How does a small protein grip a helix that offers only a few greasy side chains among many polar ones? That is the problem on this RelE/ParE family toxin from an Aeromonas type II toxin-antitoxin system, where a tryptophan and a valine lie amid glutamines, glutamates and serines.

The target: MSNLKIETANNQVVKCLRDLPEWVGQQFMVELESIASGHQPSMEIEHLTSVGKGVIELKINGRPAYRCVYTTKIEGKIVILHAFKKTKNGPDVHNCDVAKQRLKNL

The starting minibinder, 65 residues long: MISRREFLRRLARRYGLPRSVERALLRYFRRRGVRPEEFASIEPSFSRDMTSSEVVRAVLEVLRR

This is the structural model for those sequences.
């Protein structure tokens, strides 16, 4: 398979992406398409091992900053678990818990 | 024949793509090796009334083939 399929974990993730500023969502989608075609992320990333193996957070830095969390757990797919505006400095326990619950429901 | 950079610059000006999005698309075009012949297949599908979001989706769909 040359391209992975990009999916959202559920309809709540669709809403999360829609609620981002348009230019933020556009950047995440371009990045995910590039990753799905076999390229390494060009954005800064973090491996969210506390959420699960193979869970990656894409970062758009700034004030405000934005995050998009996805997993490659499902063969042939990129599954978007969460997307959000970063509202706190430091660890984001709530948003990690959200992503973790959606990962469990895959 | 125009470069990837010039093609995307023109697209961004016409449809109001933010510079961050233009830059993201340029990185993807370069990594994918998009050629001038592919510009011709991307551009004709666009109407004057498309929003920037619709344009980005259309570009990605064409490149996904």
């Amino acid at each position: 398979m040359s391209n992975l399929k990009i999916e959202t974990a559920n309809n709540q993730v669709v809403k999360c992406l829609r609620d981002l500023p348009e230019w933020v969502g556009q950047q995440f989608m371009v990045e995910l398409e590039s990753i799905a075609s076999g390229h390494q992320p060009s954005m800064e990333i973090e491996h969210l091992t506390s959420v699960g193996k193979g869970v990656i957070e894409l970062k758009i830095n700034g004030r405000p900053a934005y995050r998009c969390v996805y997993t490659t757990k499902i063969e042939g797919k990129i599954v978007i678990l969460h997307a959000f505006k970063k509202t706190k400095n430091g660890p984001d326990v709530h948003n990690c818990d959200v992503a973790k619950q959606r990962l469990k429901n895959l | 024949m125009i470069s990837r950079r010039e093609f995307l610059r023109r697209l961004a000006r016409r449809y109001g793509l933010p510079r961050s999005v233009e830059r993201a698309l340029l990185r993807y075009f370069r990594r994918r090796g998009v050629r001038p012949e592919e510009f011709a297949s991307i551009e004709p599908s666009f109407s004057r009334d498309m929003t920037s979001s619709e344009v980005v989706r259309a570009v990605l769909e064409v490149l996904r083939r």

Every structure and outcome here comes from computational prediction, and none is measured. Each trial alters the best binder so far, called the incumbent.

## Position 60

What's the verdict on L60→Q, replacing a helix 4 leucine that rests against target V30 and E33? Unfavorable: predicted binding is far weaker, with no reliable placement on the target. A polar amide is probably a poor cover for the target's hydrophobic valine.

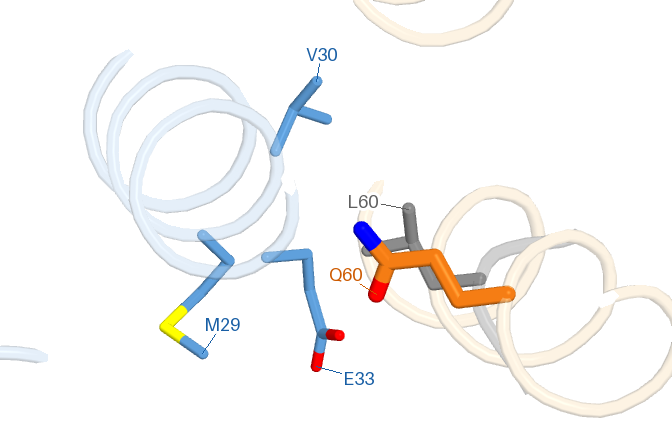
L60→Q overlaid on the earlier pose, with the old side chain gray, the new one orange, and target M29, V30 and E33 blue. Only one of the repeated predictions is pictured each time, with dashes for its possible hydrogen bonds; only those that persist from model to model count as bonds in the text.

## Position 28

Binder Y28, in helix 2, lies against target V30, E33 and S34. How does Y28→F compare? It closely matches the incumbent's predicted affinity and is not kept. Phenylalanine holds those contacts and adds target S37 and H39, so the hydroxyl seems dispensable.

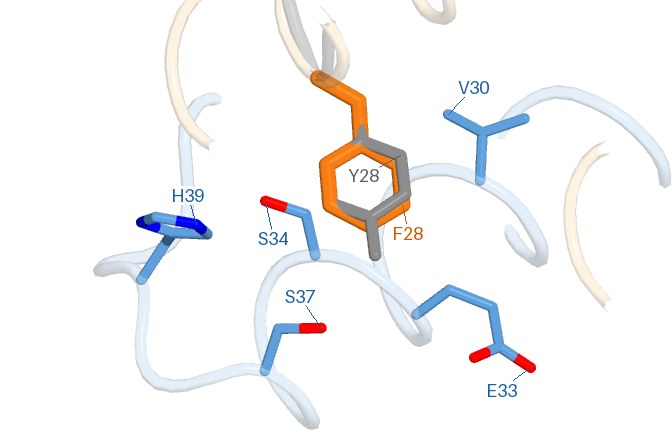
Y28→F beside target V30, E33, S34, S37 and H39.

## Positions 21, 25, 28 and 64

Do V21→G, L25→I, Y28→D and R64→E help or hurt? The original residues line the target helix from W23 to S34, with the arginine forming a salt bridge to target E33. The changes hurt predicted binding badly, and no dependable complex emerges. The new carboxylates may repel that glutamate, though no change is isolated.

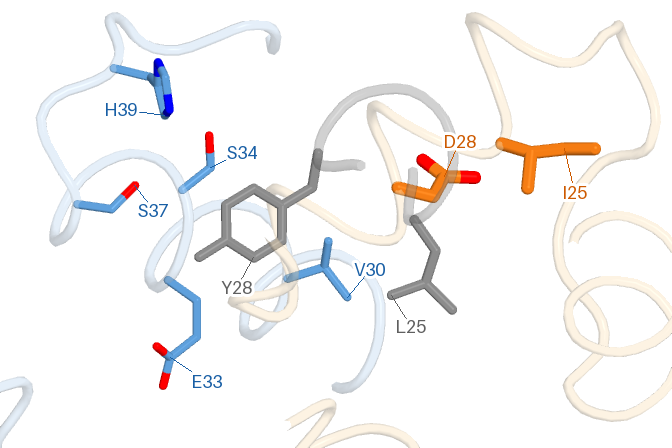
Y28→D and L25→I overlaid on the earlier pose, near target V30, E33 and S34.

## Position 18

What's the verdict on P18→A, at a loop proline touching target W23? Favorable: predicted binding is stronger, and this becomes the incumbent. Alanine still meets the tryptophan, while binder R31 gains a hydrogen bond to target S34. Removing proline's backbone constraint may let the neighboring helix settle better.

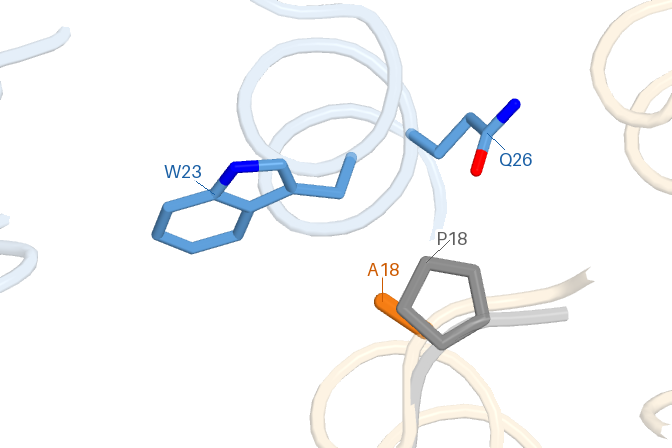
P18→A beside target W23 and Q26.

## Histidine at 21

Binder V21, in helix 2, nestles against target W23 and Q26. How does V21→H compare? It falls far short in predicted affinity, with no convincing bound arrangement. The larger, more polar ring probably fits this space poorly.

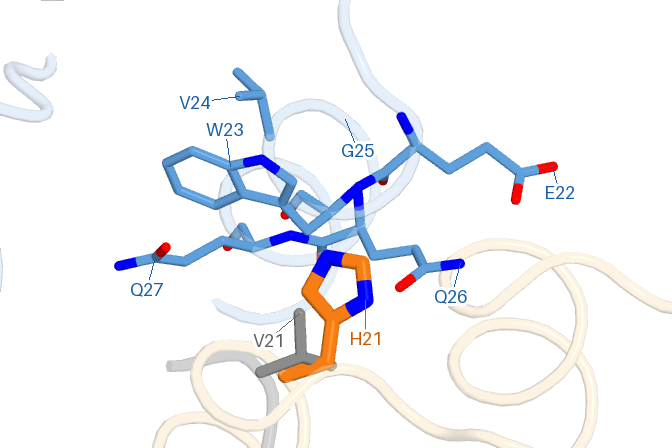
V21→H overlaid on the earlier pose, near target W23, Q26 and Q27.

## Positions 25, 27, 56 and 64

How do L25→A, R27→L, V56→L and R64→L rate? The old side chains meet target V30, S42, Q26 and E33, respectively. Modelled binding suffers greatly, and the binder's placement becomes uncertain. The leucines cannot replace the arginines' hydrogen bond and salt bridge, and altered packing may add to the cost.

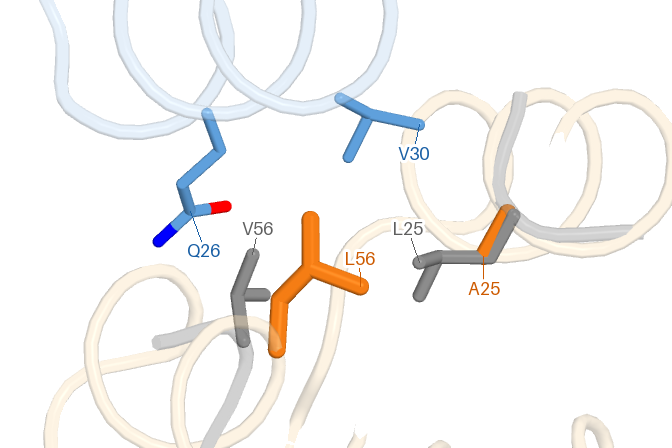
V56→L and L25→A overlaid on the earlier pose, near target Q26 and V30.

## Isoleucine at 21

What's the verdict on V21→I, which adds one carbon against target W23 and Q26? Unfavorable: predicted binding is much weaker. Isoleucine also reaches target Q27, and binder S52 gains a hydrogen bond to target E22, but binder A18 and L60 lose target W23 and M29, respectively. As with histidine, extra bulk may push neighboring contacts apart.

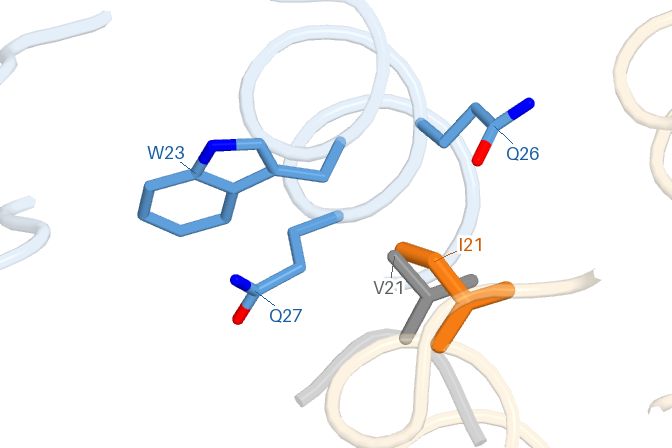
V21→I beside target W23, Q26 and Q27.

## Positions 32, 52, 60 and 64

How does a variant with R32→M, S52→A, L60→M and R64→Y compare? Binder R32 grazes target S37 and H39, the serine hydrogen-bonds to target Q26, and the other two meet the patch around target E33. Predicted affinity falls far short. The new tyrosine reaches target N3 and L4, but the salt bridge and the serine's hydrogen bond are gone, plausibly a poor exchange.

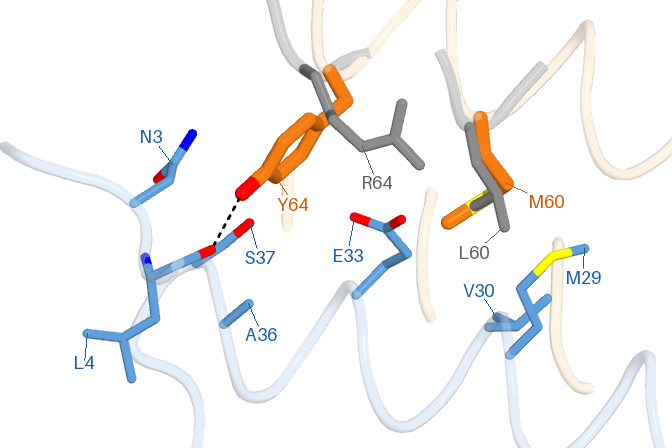
R64→Y and L60→M beside target N3, L4, M29, V30 and E33.

## Positions 21, 25, 56 and 64

Do V21→I, L25→K, V56→I and R64→L help, at positions covering target W23, Q26, V30 and E33? They hurt predicted binding severely, leaving no trustworthy complex. The change at 21 is already costly alone, and lysine beside the target's valine may compound it.

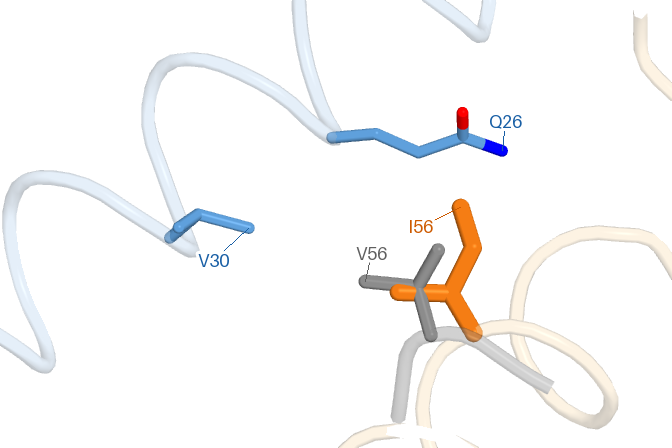
V56→I overlaid on the earlier pose, near target Q26 and V30.

## Positions 28, 31, 49 and 53

What's the verdict on Y28→L, R31→L, D49→G and S53→N? The tyrosine covers target V30, E33 and S34, and the loop aspartate has no lasting target contact. The arginine hydrogen-bonds to target S34 and the Q40 backbone, the serine to target E22 and Q26.

Indifferent: predicted binding hardly moves, and the incumbent stays. Binder L28 covers the same patch, suggesting that a ring is optional. Binder L31 lacks the arginine's hydrogen bonds but still touches target H39, and the asparagine keeps a bond to target Q26.

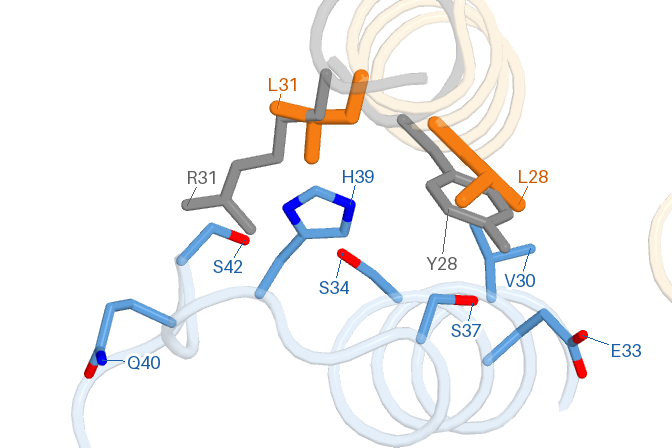
Y28→L and R31→L beside target V30, E33, S34, H39 and Q40.

## Positions 25, 28, 31 and 56

How does the combination L25→I, Y28→Q, R31→K and V56→L compare? The original residues touch target Q26, V30, E33, S34, H39 and Q40. It falls well behind the incumbent, with far lower predicted affinity. Glutamine hydrogen-bonds to target S34 but leaves V30 and E33, and lysine loses the arginine's hydrogen bonds. Reduced hydrophobic cover is one possible cause.

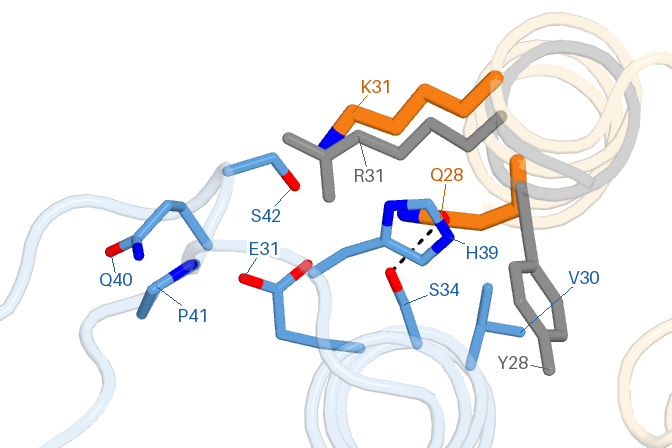
Y28→Q and R31→K beside target V30, S34, H39 and Q40.

## Position 64

How does R64→H rate, replacing the helix 4 partner of target E33? It hurts predicted binding greatly. Histidine instead meets target H39 through packing and a backbone hydrogen bond. Shorter and mostly uncharged, it probably cannot stand in for arginine opposite the glutamate.

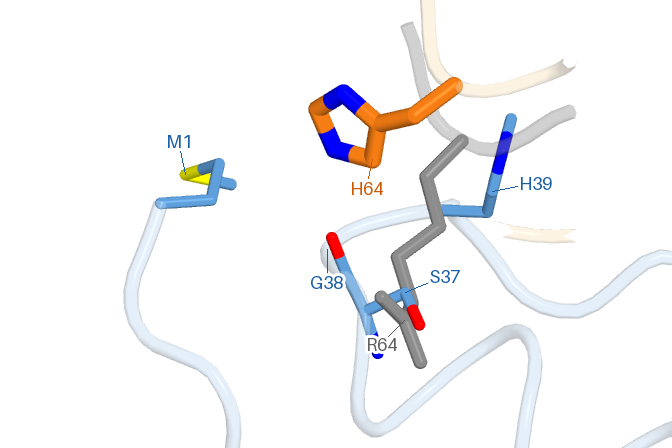
R64→H near target S37, G38 and H39, with the old binder overlaid on the new pose.

## Position 28 revisited

What's the verdict on Y28→F, against target V30, E33 and S34, now that the binder carries A18? Indifferent: there is no real change in predicted binding, and tyrosine stays. The ring trades target V30 for S37 and H39, again suggesting some freedom here.

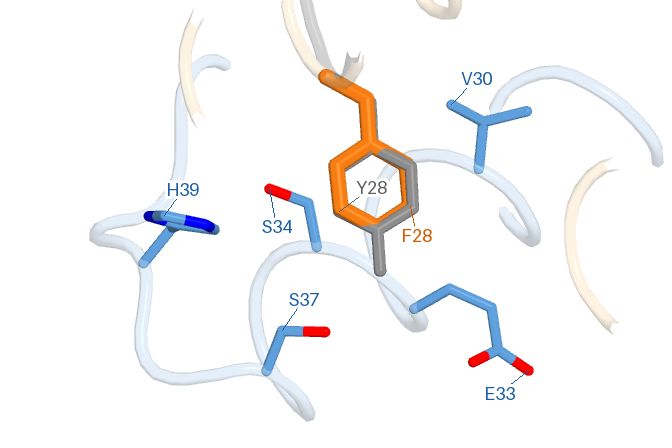
Y28→F beside target V30, E33, S34, S37 and H39.

## Positions 18, 24, 60 and 64

How do A18→L, A24→V, L60→N and R64→K compare with the incumbent's residues, which contact target W23, M29, V30 and E33? They fall far short in modelled affinity, and the binder finds no clear seat. Enlarging the alanines may crowd the interface, while asparagine at 60 echoes the earlier glutamine.

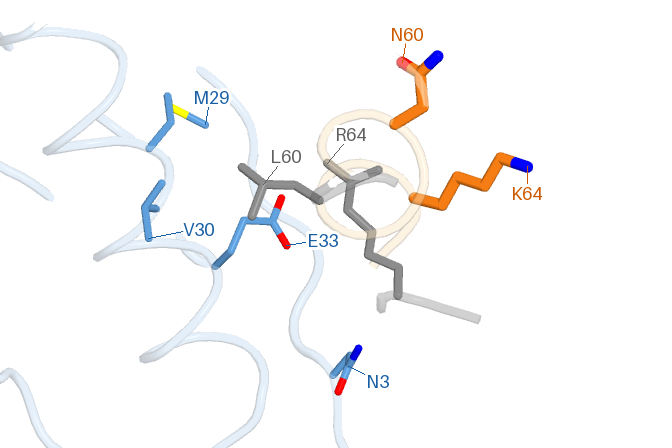
L60→N and R64→K overlaid on the earlier pose, near target M29, V30 and E33.

## Positions 25, 27, 28 and 60

Do L25→Y, R27→L, Y28→A and L60→M help or hurt? The arginine hydrogen-bonds to target S42, and the others surround target V30. They hurt predicted binding sharply, with the complex left unresolved. Reshaping so much of the valine's cover at once likely spoils the fit.

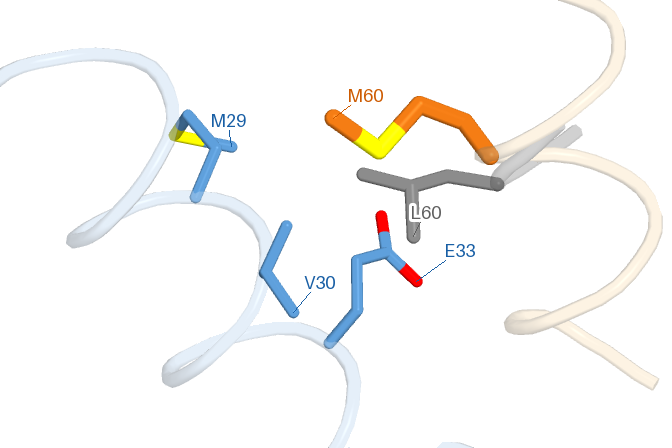
L60→M overlaid on the earlier pose, near target M29, V30 and E33.

## Positions 32, 53, 56 and 60

What's the verdict on R32→Y, S53→D, V56→E and L60→M? The arginine skims target S37 and H39, while the others run along the target helix from E22 to E33. Unfavorable: expected binding is far weaker, with no credible docking. Burying a charge where valine meets target Q26 could be responsible, but that change is not tested alone.

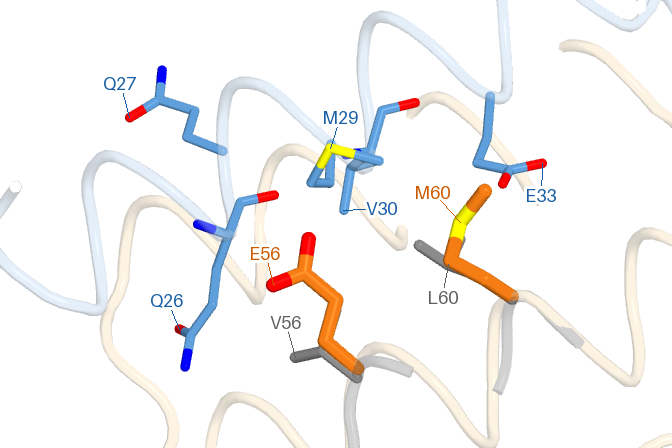
L60→M and V56→E overlaid on the earlier pose, near target Q26, M29, V30 and E33.

## Positions 20, 39, 53 and 65

How does a variant with S20→A, F39→M, S53→D and R65→Q compare? Binder S20 hydrogen-bonds to target Q27, and binder S53 to target E22 and Q26. The other two make no consistent target contact.

It outperforms the incumbent in predicted affinity and replaces it. Alanine now rests on target Q27, aspartate only brushes the serine's former partners, and binder S52 gains a hydrogen bond to target E22. That bond also appears in losing variants, so the contacts do not explain the gain, and no single change earns the credit.

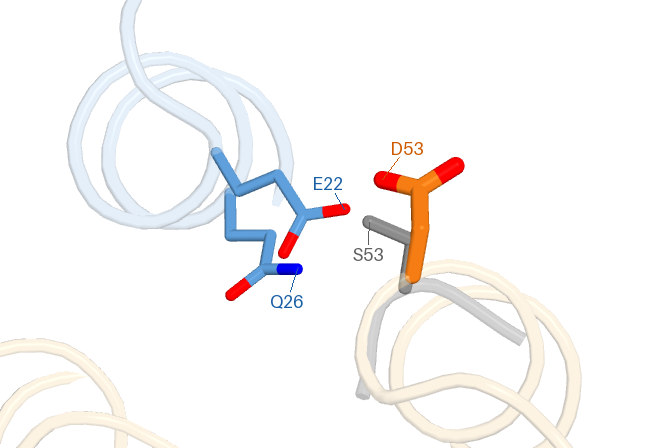
S53→D beside target E22 and Q26.

## Positions 28, 32, 56 and 64

How do Y28→Q, R32→H, V56→I and R64→D rate, at positions facing target Q26, E33, S34 and H39? They hurt predicted binding heavily. Glutamine hydrogen-bonds to target E31, S34 and S42, histidine to target H39, and aspartate to target N3, while binder R57 takes over the salt bridge to target E33. These polar contacts may not repay the cost of shedding water and replacing the original packing and charge pair.

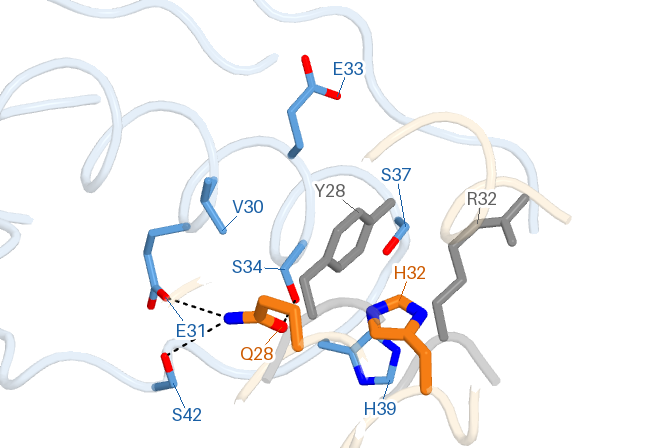
Y28→Q and R32→H beside target E31, S34, H39 and S42.

## What this target wants

The best design carries P18→A, S20→A, F39→M, S53→D and R65→Q, and is predicted to bind far better than the start.

Its sequence: MISRREFLRRLARRYGLARAVERALLRYFRRRGVRPEEMASIEPSFSRDMTSDEVVRAVLEVLRQ

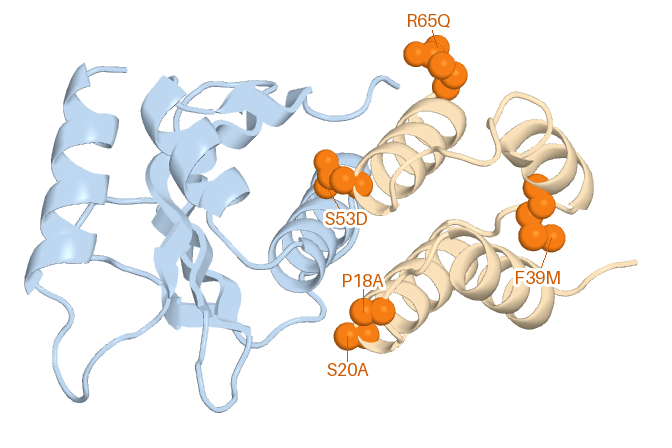
The final complex, with the target pale blue, the binder pale orange, and side chains that differ from the start as orange spheres.

The predictions favor a close-fitting hydrophobic face on binder helices 2 and 4. Binder A24, L25 and L60 cover target V30, binder V21 fits against target W23 and Q26, and binder V56 also meets that glutamine. Single changes support valine at 21, leucine at 60 and alanine over proline at 18, while the evidence at 24, 25 and 56 comes only from combinations. Position 28 accepts tyrosine, phenylalanine or, in one combination, leucine.

Around that face, the predictions favor arginine at 64 to pair with target E33. Binder S52 hydrogen-bonds to target E22 and Q26, and binder R31 reaches target H39 and Q40, though it appears replaceable. The things to avoid are extra bulk at 21, polar or charged side chains in the hydrophobic face, and loss of the arginine at 64, even when the replacement makes new contacts.